The target is a CPCC family cysteine-rich protein from Alphaproteobacteria.

Target sequence: MNLQLCPCCQLPTLEQRNRFDVCVVCFWEDDSQDDPHADEVWHGPNGDYSLARARQNFANHFHMYDAGKGIPEVEFPSAARKRLLGYVQSNSTQINGAKLAALIEDWHER

Starting nanobody, numbered sequentially along the chain: QVQLQESGGGLVQAGGSLRLSCAASGTISSFFFTGWYRQAPGKERELVAGITGSGGTNYADSVKSRFTISRDNAKNTVYLQMNSLKPEDTAVYYCAARLRGDVLTKYWGQGTQVTVSS

Structure prediction before any mutation:
Amino acid sequence: MNLQLCPCCQLPTLEQRNRFDVCVVCFWEDDSQDDPHADEVWHGPNGDYSLARARQNFANHFHMYDAGKGIPEVEFPSAARKRLLGYVQSNSTQINGAKLAALIEDWHER
Amino acid sequence: QVQLQESGGGLVQAGGSLRLSCAASGTISSFFFTGWYRQAPGKERELVAGITGSGGTNYADSVKSRFTISRDNAKNTVYLQMNSLKPEDTAVYYCAARLRGDVLTKYWGQGTQVTVSS
Repeated sequence: MNLQLCPCCQLPTLEQRNRFDVCVVCFWEDDSQDDPHADEVWHGPNGDYSLARARQNFANHFHMYDAGKGIPEVEFPSAARKRLLGYVQSNSTQINGAKLAALIEDWHER
Repeated sequence: QVQLQESGGGLVQAGGSLRLSCAASGTISSFFFTGWYRQAPGKERELVAGITGSGGTNYADSVKSRFTISRDNAKNTVYLQMNSLKPEDTAVYYCAARLRGDVLTKYWGQGTQVTVSS
């Protein structure tokens, strides 16, 4: 599987760009927002978040939303999410695309 | 756990109007986003109109000023008022939602056909 980069987290999590698929790592829905429009709020499937704000949130706490929003997958992560984020956090400078794809596939099969 | 049911589609002459409804049922947390998508034969699905939990709206350029999205929170229903319909608006219209309590799942309705004759 040759995954495309999510514009929010820059990890290879999307089968195709611009298809309204949700990134399993950062929760950004790919509504085609990208540079140079990253500072715009589109009021689409990513709500009132701009891509720039989502990127900053990912840098701080590994998902697109502001802290403290009571999101169940953040507050009570599944075993599959724990494994996925454990890999991402431990290998932040050296993500192996095939390894990440396998973890995403395991998440989908959960 | 959440089901979306579209209604209000049909056959209408160009220049006419239709109102689509998207009623949500099941175990519903607060809505993060509800939107109307459409897909014509041989084309990619596109976002037509959406409304966020805060009430912000998004419209495709091709439908601005002609279509209006609104929400009735008491009924868990989102409406798409479609005015000045054109043959190029012909498509299956799908309601989709993202819920604050389930950020990884996108819920889709089954779709309702809109056909605009010239």

All structures and binding effects here are computed by a model, not measured.

## Design 1

What does G50→Q/L104→I, in CDR2 and CDR3, do to the starting binder?

Prediction: A large loss, with no credible bound pose. Originally, G50 grazes target H43, and L104 rests against target V24, F27, E73 and W107. Glutamine may crowd a spot suited to glycine, but either substitution could be responsible.

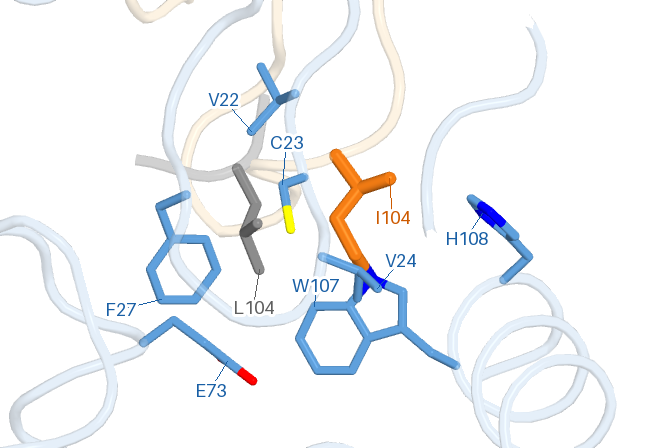
L104→I near target V24, F27, E73 and W107, with the old side chain gray, the new one orange and target residues blue. Each close-up shows one of several predicted models, with close polar atoms joined by dashes; a bond that most other predictions lack is treated as absent in the text.

## Design 2

How does G50→Y fare alongside R98→V in CDR3?

Prediction: The calculation strongly disfavors the pair and finds no reliable pose. R98 forms a salt bridge with target E29 and hydrogen bonds to target Y65 and the F27 and P45 backbones. Valine's side chain can make none of these, and tyrosine adds bulk at 50. The starting binder remains the current lead.

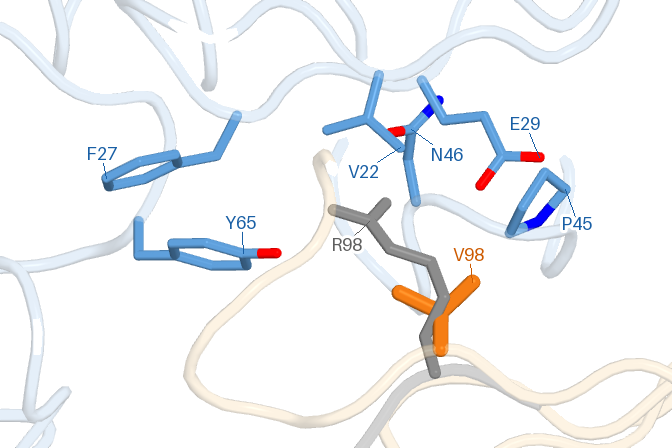
R98→V near target F27, E29, P45 and Y65, with the variant laid onto the earlier pose.

## Design 3

What about R98→K/G101→D, both in CDR3?

Prediction: A gain, making this the current lead. Lysine keeps the bonds to target E29 and P45 while giving up arginine's other contacts. D101 only brushes target G70 and P72. Nearby, binder R100 gains a backbone hydrogen bond to target K69, and binder L104 trades target W107 for I71. The loop may settle better, though neither substitution can be credited alone.

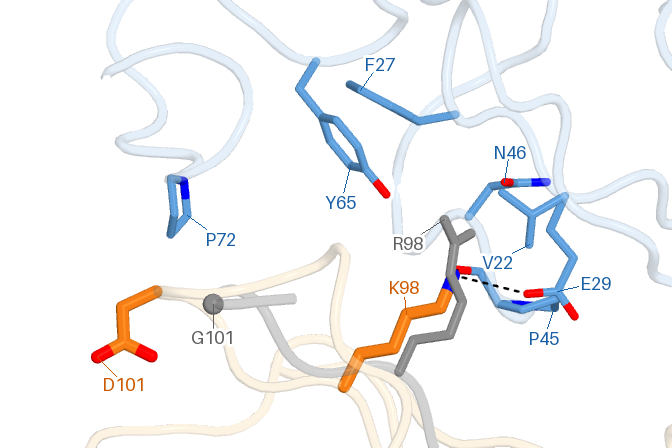
R98→K/G101→D with target E29, P45, Y65 and P72.

## Design 4

What happens with F32→V in CDR1?

Prediction: Binding is expected to diminish. The phenylalanine ring lies against target N46, G47, Y49 and Y65, whereas valine only skims P45 and G47. It is probably too short to fill that space.

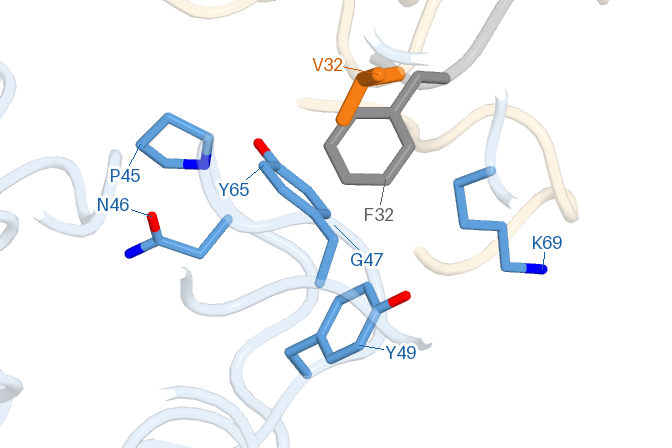
F32→V with target N46, G47, Y49 and Y65.

## Design 5

How does D102→W in CDR3 compare with the current lead?

Prediction: The calculation disfavors it. Aspartate hardly reaches target P72, while tryptophan covers both I71 and P72. However, binder L104 loses target I71 and E73, and binder R100 loses its bond to K69. The bulky ring may displace its own loop.

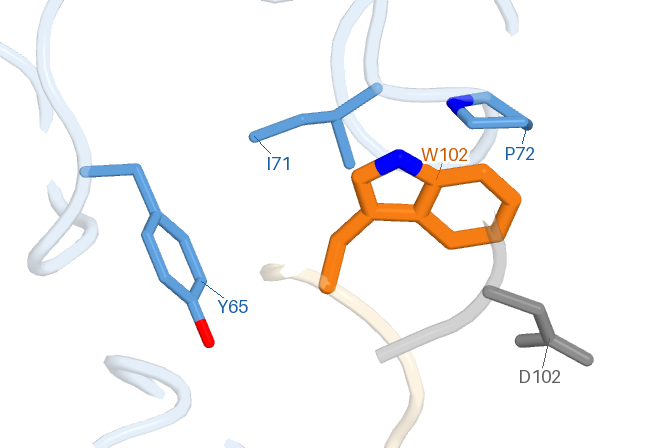
D102→W near target I71 and P72, with the old binder laid onto the new pose.

## Design 6

What follows from F32→Y/G56→N, in CDR1 and CDR2?

Prediction: A loss. Tyrosine adds a hydrogen bond to the target's N46 backbone but loses Y49. N56 meets target H43 and bonds to D48, while binder T52 loses its own bond to D48. The new bonds apparently do not repay what is lost.

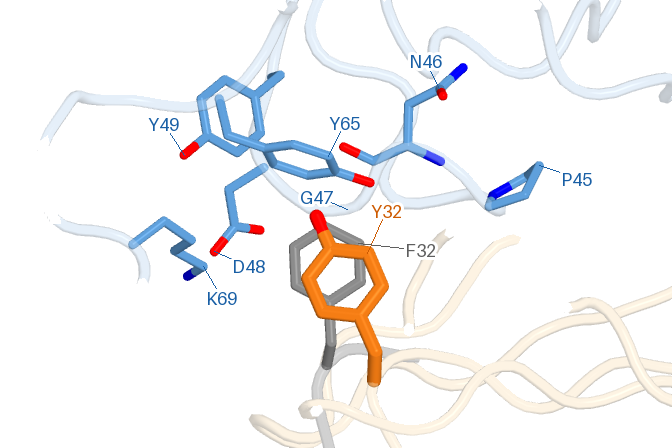
F32→Y with target N46, G47, Y49 and Y65.

## Design 7

What does L104→I/K106→R do in CDR3?

Prediction: The pair is favored and joins the current lead. Isoleucine touches the same target residues as leucine: F27, I71 and E73. Arginine keeps the salt bridge to target E29, lies against that residue and adds a hydrogen bond to the F20 backbone. Since I104 is tolerated here, Q50 looks the likelier problem in design 1.

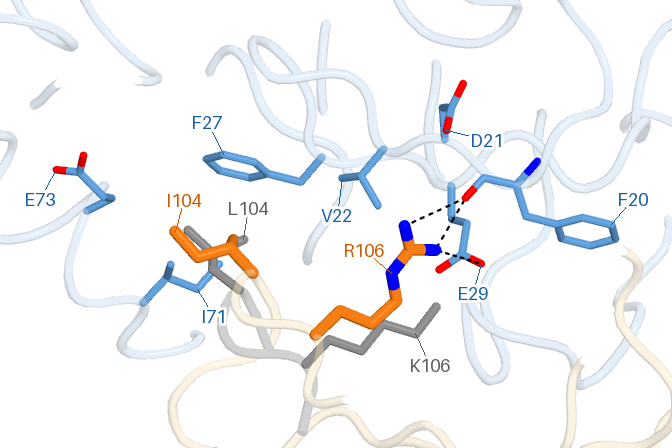
L104→I/K106→R with target F20, F27, E29, I71 and E73.

## Design 8

How does the binder respond to F32→G/G50→Y?

Prediction: Computed binding falls sharply, with no dependable pose. Glycine removes the ring that meets target N46, G47, Y49 and Y65. Each design enlarging G50 has lost its pose, suggesting little room there, although each carries a second substitution.

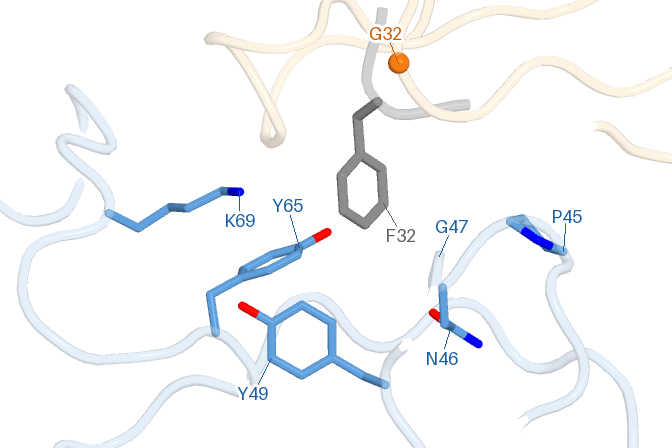
F32→G near target N46, Y49 and Y65, with the variant laid onto the earlier pose.

## Design 9

And F32→K/F33→W, side by side in CDR1?

Prediction: A large loss. K32 hydrogen-bonds to target Y65 and the P45 backbone but leaves N46, G47 and Y49. W33 still covers target G44 and P45 and adds bonds to the H43 and G44 backbones. Meanwhile, binder framework residues Y37 and E44 lose their links to target E29 and R19. Close fit seems to matter more here than added hydrogen bonds.

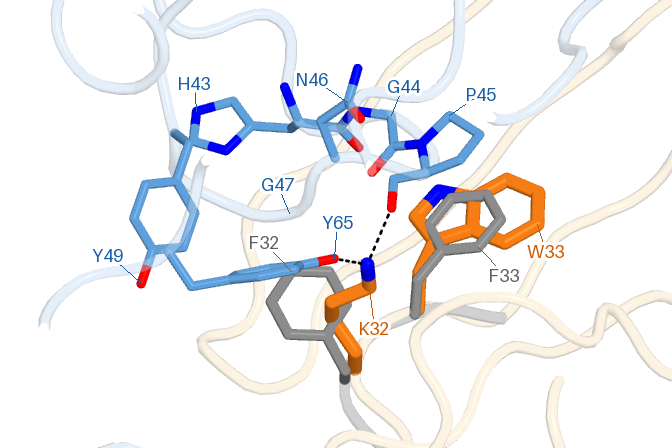
F32→K/F33→W with target H43, G44, P45 and Y65.

## Design 10

What if R106→K restores the original lysine?

Prediction: Essentially no change, and the current lead keeps R106. Lysine retains the salt bridge to target E29 without arginine's bond to F20. That bond seems dispensable, which points to I104 as the main source of design 7's gain.

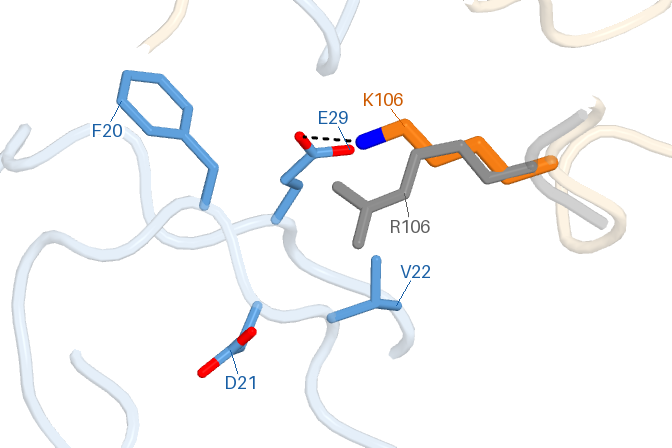
R106→K with target F20 and E29.

## Design 11

What is the effect of F33→M in CDR1?

Prediction: It is strongly disfavored. Phenylalanine spans target G44 and P45, but methionine reaches only P45, and binder R106 loses its bond to target F20. Glycine leaves the backbone exposed, and a flat ring probably covers it better than a flexible chain can.

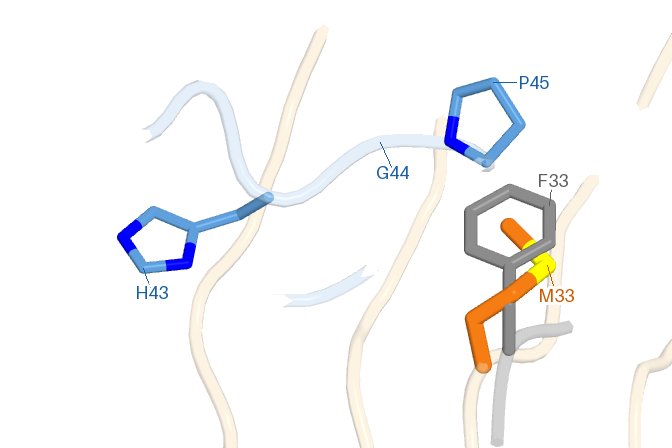
F33→M with target H43, G44 and P45.

## Design 12

What comes of V103→P in CDR3?

Prediction: Proline is expected to boost binding and enters the current lead. Both side chains sit against target Y65 and I71, so contacts do not explain the gain. Proline restricts the backbone and may hold the loop in a suitable shape.

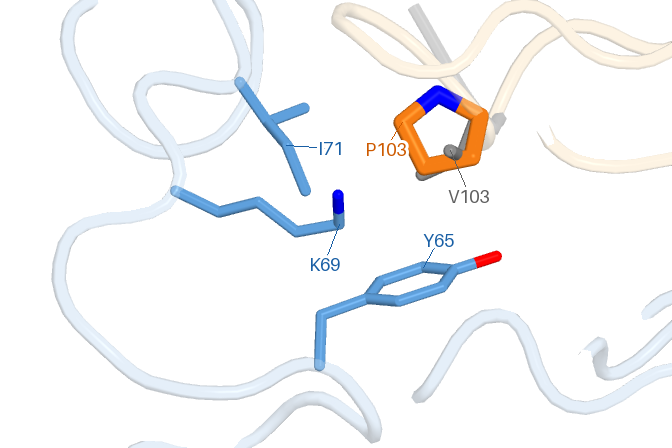
V103→P with target Y65 and I71.

## Design 13

How does F33→I/P103→F perform?

Prediction: The calculation shows a large loss. I33 makes no lasting target contact, and its neighbor F32 slips off target N46, G47 and Y49. F103 touches target Y65 and I71 as proline does. The contacts implicate CDR1, though removing the proline may also contribute.

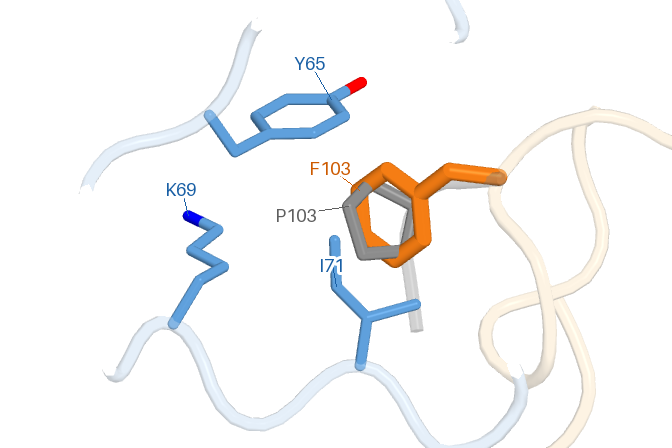
P103→F with target Y65 and I71.

## Design 14

Where does D102→Q leave the design?

Prediction: Far behind the current lead, where D102 now rests against target P72. Glutamine, longer and uncharged, has no persistent target contact. That small difference hardly explains so large a loss; aspartate may also help shape CDR3.

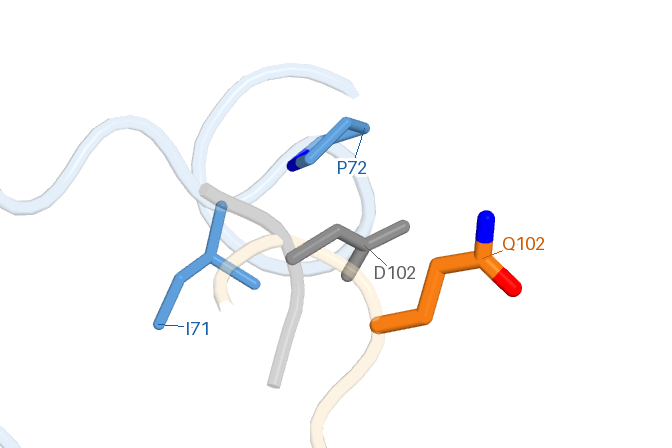
D102→Q with target I71 and P72.

## Design 15

How does F33→M behave with P103 in place?

Prediction: Again, a large loss. Methionine keeps target P45 but not G44. New contacts from binder T52 and N58 to target D48 and H43 apparently cannot make up for the missing ring.

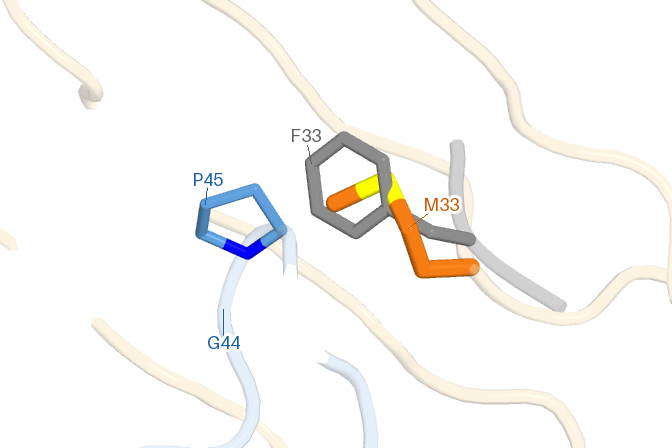
F33→M with target G44 and P45.

## Design 16

What does G56→S/R106→K change?

Prediction: The result is about level, so the current lead stands. Serine rests on target H43, which glycine only grazes. Lysine gives up the bond to target F20 but keeps the E29 salt bridge, again suggesting that the positive charge is what counts.

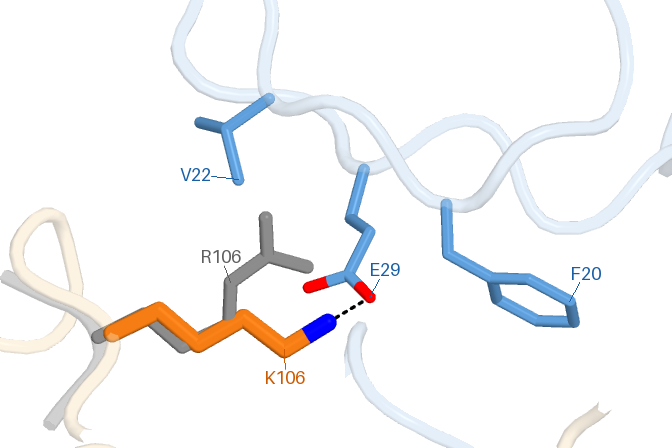
R106→K with target F20 and E29.

## Design 17

What about T57→D in CDR2?

Prediction: No appreciable difference, and T57 stays. Both residues make only glancing contact with target W42 and H43, so the added charge probably has little to act on.

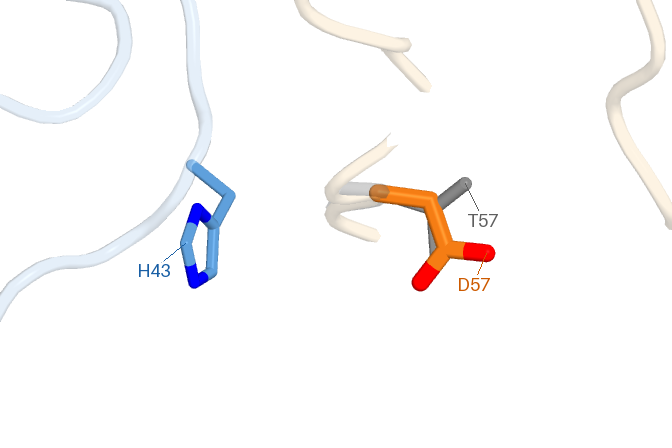
T57→D with target H43.

## Design 18

How does D102→E/R106→N in CDR3 fare?

Prediction: The pair is disfavored. Glutamate keeps the contact with target P72. Asparagine replaces the salt bridge to target E29 with a hydrogen bond and loses F20, while binder R45 loses its salt bridge to target D21. Weaker charge pairing is a plausible cause, though E102 may share responsibility.

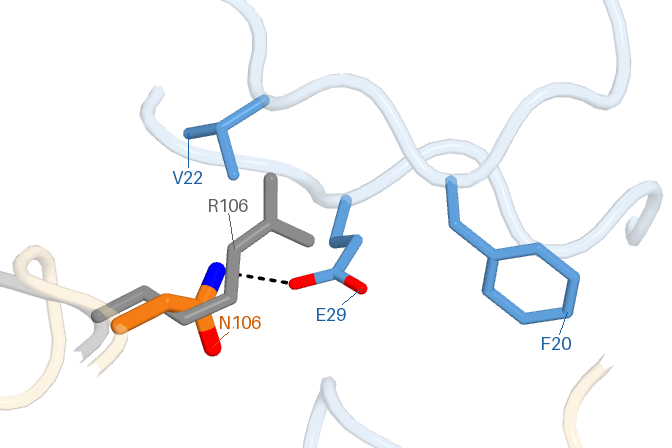
R106→N with target F20, V22 and E29.

## What this target wants

Design 12 is the best overall. It carries R98→K/G101→D/V103→P/L104→I/K106→R, all in CDR3, for a large predicted gain over the start and a confidently modelled interface.

Final sequence: QVQLQESGGGLVQAGGSLRLSCAASGTISSFFFTGWYRQAPGKERELVAGITGSGGTNYADSVKSRFTISRDNAKNTVYLQMNSLKPEDTAVYYCAAKLRDDPITRYWGQGTQVTVSS

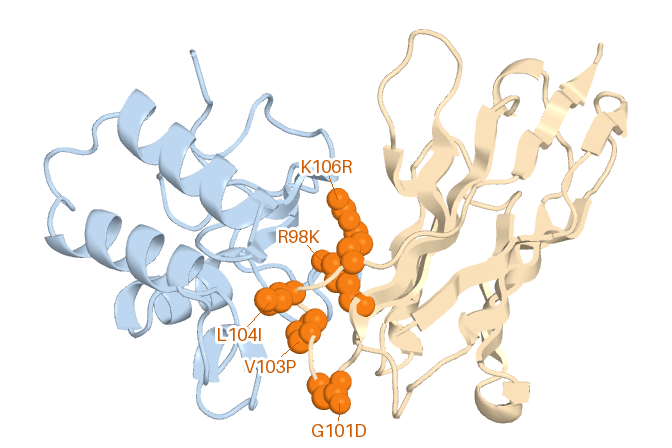
The final complex, with the target pale blue, the binder pale orange and side chains that differ from the start as orange spheres.

The predictions favor phenylalanine at binder positions 32 and 33, covering the target's G44–G47 stretch, Y49 and Y65. They favor positive charges facing target E29: lysine at 98, and arginine or lysine at 106. P103 and I104 suit the largely nonpolar patch of target F27, Y65 and I71, with a short aspartate at 102 beside P72.

Binder Y37 and L47 against target F20, and T52, S54 and N58 along the target's W42–D48 loop, support the interface but were never varied. Positions 56 and 57 appear to tolerate serine and aspartate, respectively.

The calculations argue against replacing either CDR1 phenylalanine or lengthening D102 and, less certainly because those substitutions came in pairs, against enlarging G50 or removing the charge at 98 or 106. Extra hydrogen bonds alone do not reliably improve predicted binding.